A binder for this site has to cover an oily patch of leucine, isoleucine and aromatic side chains while accommodating the aspartates and exposed loop backbone around it. The target is the HTH-type transcriptional regulator Rgg C-terminal domain-containing protein from Ligilactobacillus, possibly just one domain of it. All structures and effects on binding here are judgments from computer modelling, with nothing measured.

Target sequence: MAKFEKIDTWTKFDLFLLNNILYFFDLDIAISIAQMALQAIEANYPHLLRLKSALIENCSFLLITNNDFSPSKSLDKKEIPLYKNLFQFDSLNTAYAFLALCEKNFATAEKYRDILQQMGAHVSANDVAKEINRIRSLEN

The starting design is a helical minibinder of 79 residues: MSREELEALLEELEEVLGRLESKEEAEEFLSNPEKRQQLNEIARRFVEAAKSPEGRAILLEAARIIMAFLERIEELLSS

The two are predicted to dock like this:
């Protein structure tokens, strides 16, 4: 049995580890872990912008996949200035697409999907395309 | 949760993950819905425990165990 010790907060390496195992779990559990990790980074490491960006991106994607549109929209709005500052244009256009989807603006989401395709960001474009189709079918 | 309950939760995790020794066992694990359900139930208990500093340590230890397990699966699937 591994000996454990009291931890008041997770280290940055702990947060990296937690971020890597998110997709092992069911969606509701992954969201819970991602939100806890995001709260920890905001409280203790707000200056580690790339780690924060990765956590927010994963948390936003988990939330929209779970149809938690209001919290996903809130994170999308928060992450857009961060992506601009970091020049993460694939993530930026993905965030614009998901923000539009949280508002059921399919035309705008399709515009950003097409931008991602033209940029060569094919994985991101496919993720956006899948969510467009899925969310559109929920409306029907 | 008491310390004893937290340690028991780690033991439950290790028991459900088991020790994989072949590609076939890794493939069986990945396709086993009962194992997935057991792991997610254990994970919910870890998330609840993480509300305390002791539980945060236990969730982190669980994450280390899971990461090592996933590395083992990747190793077996590549063999």
């Amino acid at each position: 049995m591994a000996k454990f010790e009291k931890i008041d907060t997770w280290t940055k390496f702990d947060l990296f580890l937690l971020n890597n195992i998110l997709y092992f779990f069911d969606l509701d559990i992954a969201i819970s872990i991602a939100q806890m990790a995001l709260q920890a980074i905001e409280a203790n490491y707000p200056h580690l912008l790339r780690l924060k960006s990765a956590l927010i991106e994963n948390c936003s994607f988990l939330l929209i996949t779970n149809n938690d549109f209001s919290p996903s929209k809130s994170l999308d709005k928060k992450e857009i200035p961060l992506y601009k500052n970091l020049f993460q244009f694939d993530s930026l256009n993905t965030a614009y697409a998901f923000l539009a989807l949280c508002e059921k603006n399919f035309a705008t989401a399709e515009k950003y999907r097409d931008i991602l395709q033209q940029m060569g960001a094919h994985v991101s474009a496919n993720d956006v395309a899948k969510e467009i189709n899925r969310i559109r079918s929920l409306e029907n | 949760m008491s310390r004893e309950e937290l340690e028991a939760l780690l033991e439950e995790l290790e028991e459900v993950l088991g020790r994989l020794e072949s590609k076939e066992e890794a493939e069986e694990f990945l396709s086993n819905p009962e194992k997935r359900q057991q792991l997610n139930e254990i994970a919910r208990r870890f998330v609840e425990a993480a509300k305390s500093p002791e539980g945060r340590a236990i969730l982190l230890e669980a994450a280390r165990i899971i990461m090592a397990f996933l590395e083992r699966i990747e190793e077996l699937l590549s063999s």

Substitutions always refer to the binder. Each candidate is built on, and compared with, the best design so far, called the incumbent.

What happens with V47D in helix 3 plus R56V and I58W in helix 4?

Result: The trio is predicted to be strongly deleterious. Originally, V47 touches target I33, I58 meets target F4, and R56 hydrogen-bonds to the backbone of target I7, D8 and W10. The candidate cannot be placed reliably, so its contacts are unknown, though a charge beside I33 is one plausible cost.

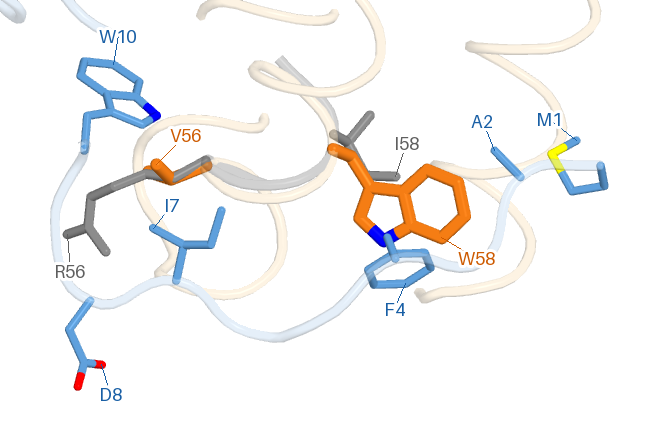
R56V and I58W are laid onto the earlier pose near target F4, I7, D8 and W10, with old side chains gray, new ones orange and target residues blue. Each close-up shows one of several predicted models, with close polar atoms joined by dashes; the text follows the consensus of the predictions, so the two can differ.

How does L59F fare in helix 4?

Result: It is predicted to be deleterious. The ring keeps leucine's contacts with target W10 and L18 and adds I33, but binder P53 loses its backbone hydrogen bond to target I7, and binder E54 leaves target F4. The extra bulk may disturb the neighboring loop contacts.

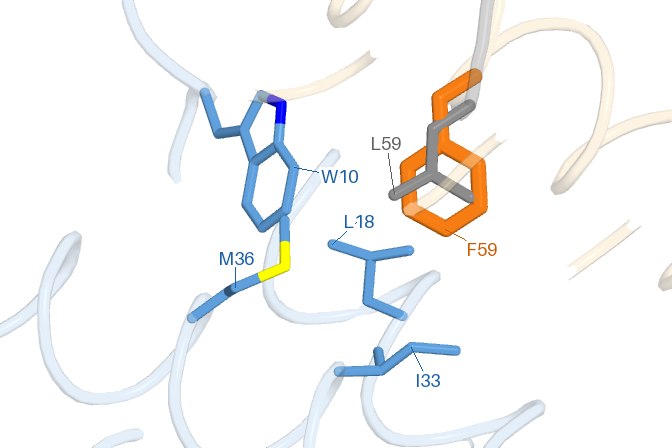
L59F is shown with target W10, L18, I33 and M36.

And L59F together with A62G?

Result: The predicted effect is neutral, so the starting design stays. F59 now also reaches target M36, while the same loop contacts disappear and binder V47 leaves target I33. Position 62 has no stable target contact either way, so glycine may offset the ring's cost indirectly.

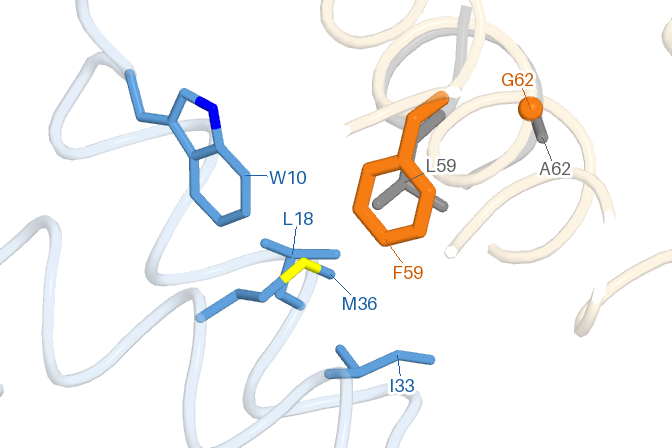
L59F and A62G are shown with target W10, L18, I33 and M36.

What about P53Y, early in helix 4?

Result: This substitution is predicted to be deleterious. Proline nestles against target K6 and I7, with a backbone hydrogen bond to I7. Tyrosine touches D8 instead, and binder R56 also loses its bond to I7. Proline's compact ring probably helps the two backbones meet.

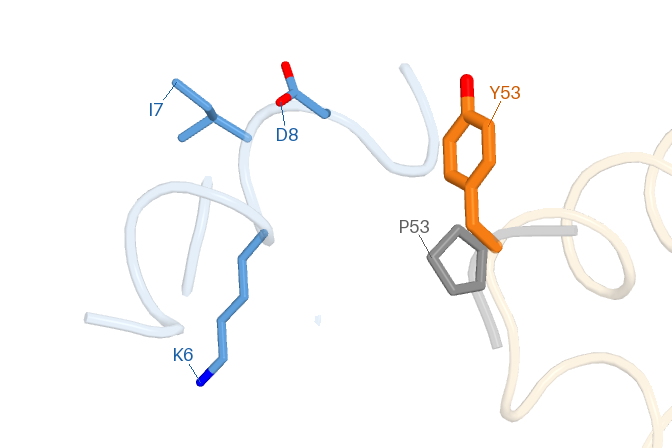
P53Y is shown with target K6, I7 and D8.

What do L60M and M67Y do to helix 4?

Result: Together they are predicted to be neutral and are not kept. L60 touches only target D14, whereas methionine also reaches W10, L17 and L18. Y67 adds target N20 to existing contacts with L17 and I21. Lost hydrogen bonds to the backbone of target I7 and D8 may cancel these gains.

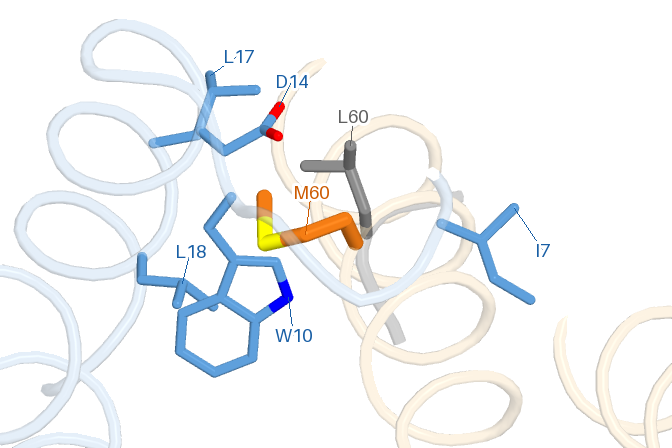
L60M is shown with target I7, W10, D14, L17 and L18.

How do the neighbors A63I and R64Y compare?

Result: The prediction is deleterious. A63 rests against target L17, but isoleucine merely grazes I21, and position 64 makes only glancing contacts before and after. The binder shifts, and its R3 and E7 leave target F4, which suggests crowding.

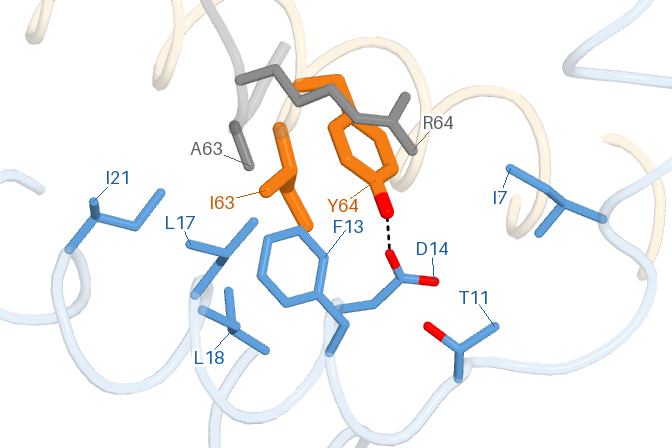
A63I and R64Y are shown with target I7, D14, L17 and I21.

What comes of combining L39V in helix 3 with R56K and L60M?

Result: The combination is predicted to be beneficial and becomes the incumbent. V39 retains the contact with target F24. K56 keeps its contact and backbone bond with target W10, but gives up arginine's bonds to I7 and D8. M60 again spreads from target D14 to W10, L17 and L18. Its flexible, nonpolar chain is a plausible source of the gain, though no substitution is isolated.

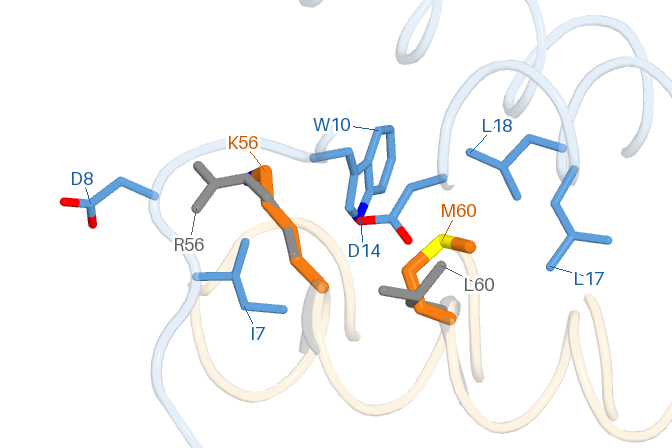
L60M and R56K are shown with target I7, D8, W10, D14, L17 and L18.

What does L70Q change farther along helix 4?

Result: It is predicted to be beneficial and is carried forward. Glutamine touches target F24, as leucine did. Binder L17 and F69 now join it there, and binder R36 gains a hydrogen bond to the backbone of target F25. The benefit may come from how the surrounding residues settle.

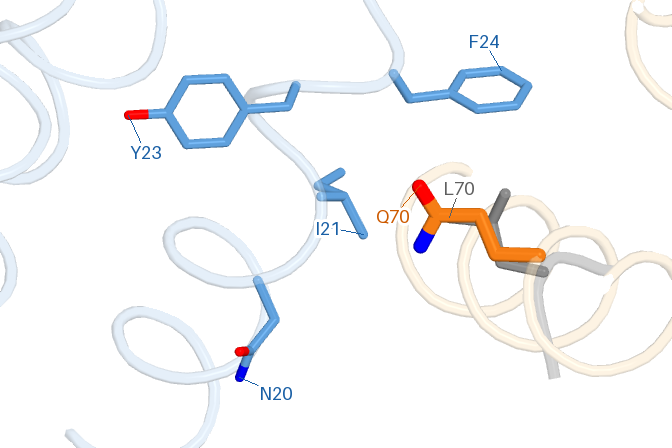
L70Q is shown with target N20, I21, Y23 and F24.

What if M60L restores leucine, alongside I66E?

Result: The pair is predicted to be deleterious. Position 60 retreats to target D14 alone. Position 66 loses target I21 and brings a carboxylate against F24 and F25. Reduced nonpolar coverage and a partly buried charge could each contribute.

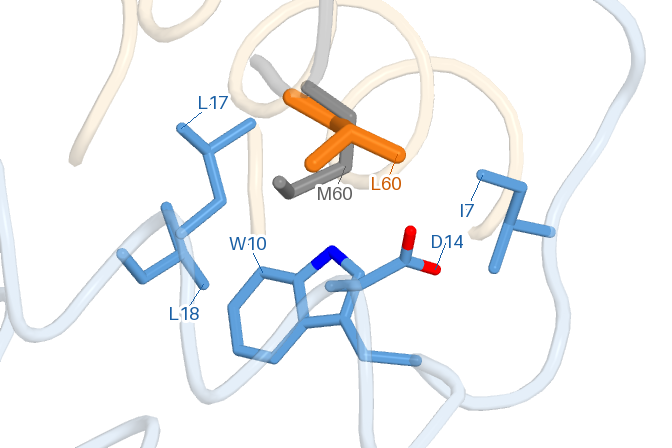
M60L is shown with target I7, W10, D14, L17 and L18.

How do A57I and R64L fare?

Result: These helix 4 substitutions are predicted to be deleterious. A57 lies against target I7, while isoleucine only brushes W10. R64, which in the incumbent forms a salt bridge with target D14, trades it for a leucine contact with target L17. The added hydrophobicity apparently fails to repay these losses.

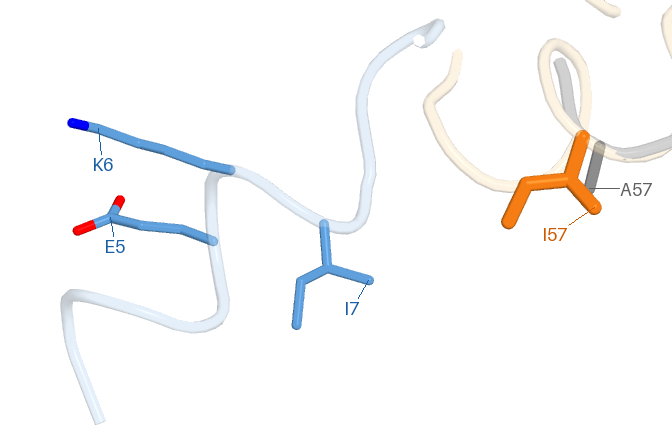
A57I is shown with target E5, K6 and I7.

What follows from R36W in helix 3, with L59A and I66A?

Result: A strongly deleterious effect is predicted, and the candidate has no dependable placement. In the incumbent, R36 forms a salt bridge with target D26, L59 touches target W10, and I66 covers target I21, F24 and F25. Removing the charge while shrinking both nonpolar side chains probably leaves too little support.

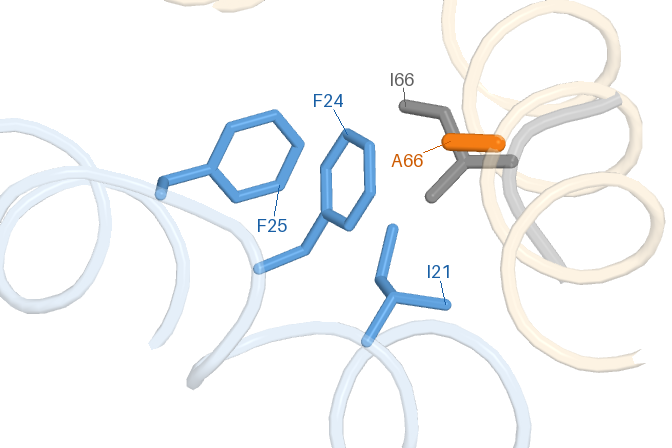
I66A is laid onto the earlier pose near target I21, F24 and F25.

What does A63G do on its own?

Result: The change is predicted to be neutral and is not adopted. Alanine's contact with target L17 fades to a light touch on L17 and I21, suggesting that its methyl group contributes little.

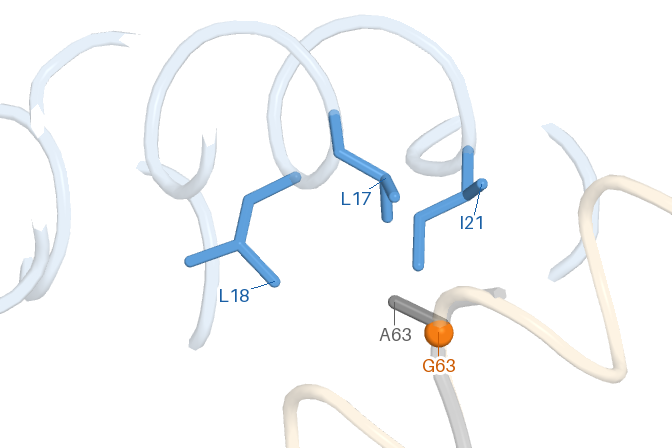
A63G is shown with target L17, L18 and I21.

What about N40Y in helix 3, with P53Q and I66Y?

Result: The set is predicted to be strongly deleterious. N40 hydrogen-bonds to both the backbone and side chain of target D26, and tyrosine exchanges these for a bond to D28. Q53, like Y53 earlier, leaves target K6 and I7 for D8. Y66 keeps target F25 but loses I21 and F24. Each larger side chain seems a poorer fit, though their costs cannot be separated.

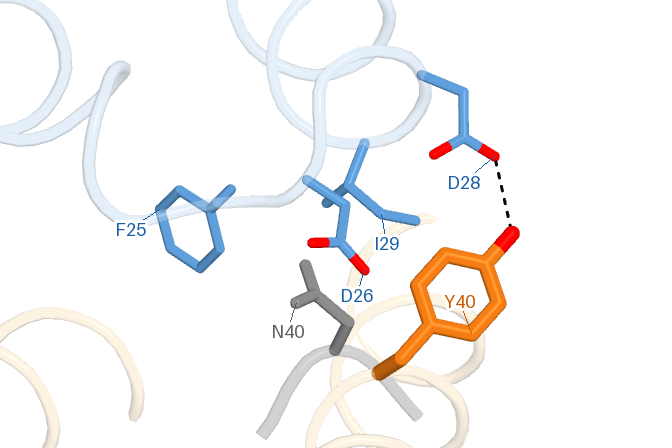
N40Y is shown with target F25, D26, D28 and I29.

How does the interface respond to R44D in helix 3 and M67R?

Result: The predicted response is strongly deleterious. D44 still touches target I29, but the salt bridge to D28 is gone and an acid now sits near an acidic stretch. R67 keeps methionine's contacts with target L17 and I21, bringing charge to nonpolar partners. Either mismatch could be costly.

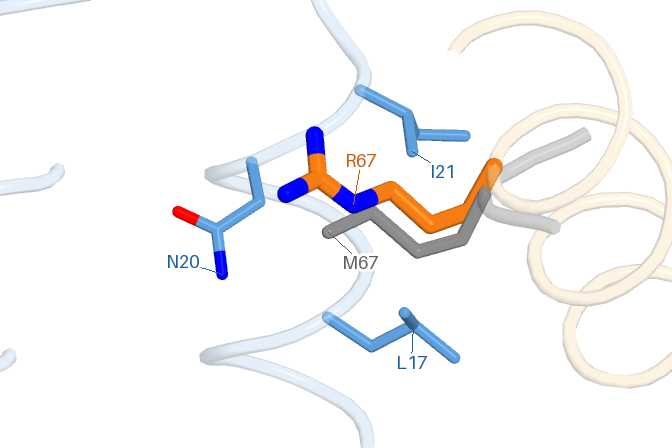
M67R is shown with target L17, N20 and I21.

What happens when helix 3 takes R36E, A43I and R44Y?

Result: This candidate is predicted to be strongly deleterious. E36 replaces the salt bridge to target D26 with a like charge nearby, and Y44 loses the bridge to target D28. I43 keeps target F25 but loses I29. Poorer charge pairing is a likely explanation, although the bulk at 43 may also matter.

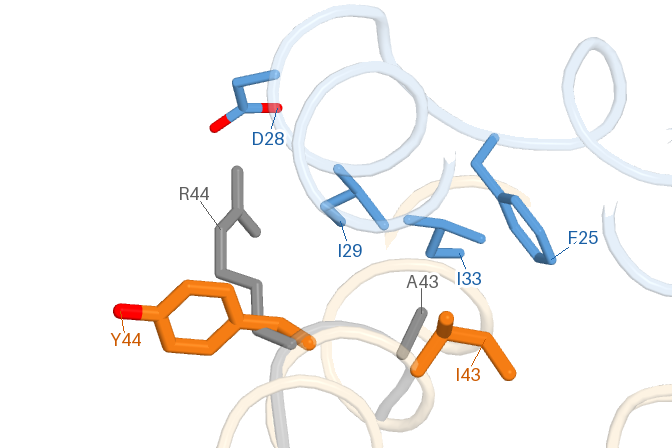
A43I and R44Y are shown with target F25, D28, I29 and I33.

What is the effect of A57R?

Result: It is predicted to be neutral, leaving the incumbent in place. Arginine finds no lasting target partner, and both it and binder P53 lose touch with target I7. Alanine's contact therefore looks dispensable.

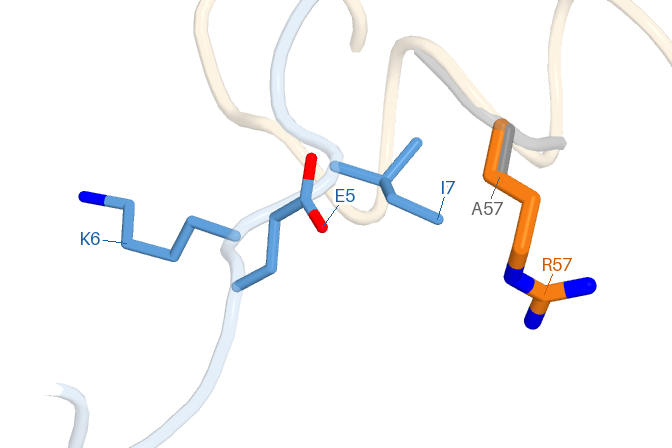
A57R is shown with target E5, K6 and I7.

How do R45A in helix 3 and I66V work together?

Result: They are predicted to be beneficial, and both are kept. Position 45 has no persistent target contact before or after, while V66 preserves isoleucine's contacts with target I21, F24 and F25. Binder F29 now reaches target F24, and binder V39 reaches target F25. The smaller valine may let them close in, but R45A could also contribute.

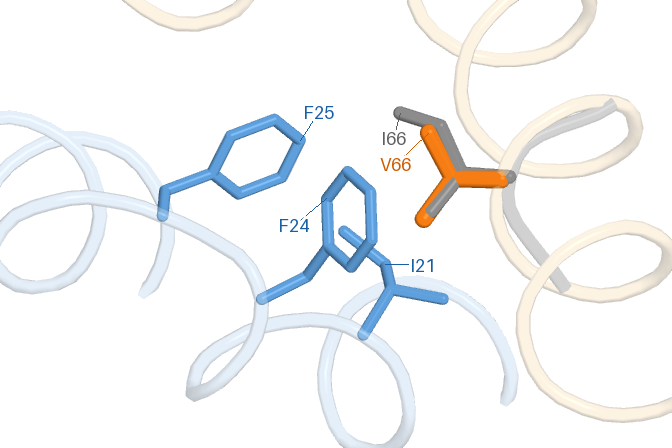
I66V is shown with target I21, F24 and F25.

This candidate is the best overall. It carries L39V, R45A, R56K, L60M, I66V and L70Q, and is predicted to bind far better than the start, with a confidently modelled interface.

Final sequence: MSREELEALLEELEEVLGRLESKEEAEEFLSNPEKRQQVNEIARAFVEAAKSPEGKAILMEAARIVMAFQERIEELLSS

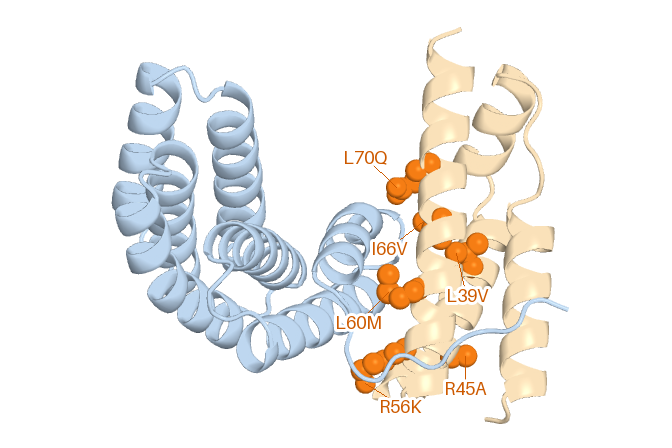
The final complex shows the target in pale blue and the binder in pale orange, with side chains that differ from the start as orange spheres.

For this target, the predictions favor modest nonpolar side chains over the oily patch: binder L59 and M60 against target W10 and L18, M67 against target L17 and I21, and V39 and V66 around target F24 and F25, with polar Q70 beside F24. At the acidic edge, they favor binder R36 and R44 opposite target D26 and D28, with N40 hydrogen-bonding to D26. Binder P53 suits the target loop at K6 and I7, and small residues suit position 63.

The predictions argue against acids at binder positions 36, 44, 47 and 66, arginine at 67, and added bulk at 40, 53 and 63. Most of these lessons come from combined substitutions, so they are firmer as a pattern than for any single position.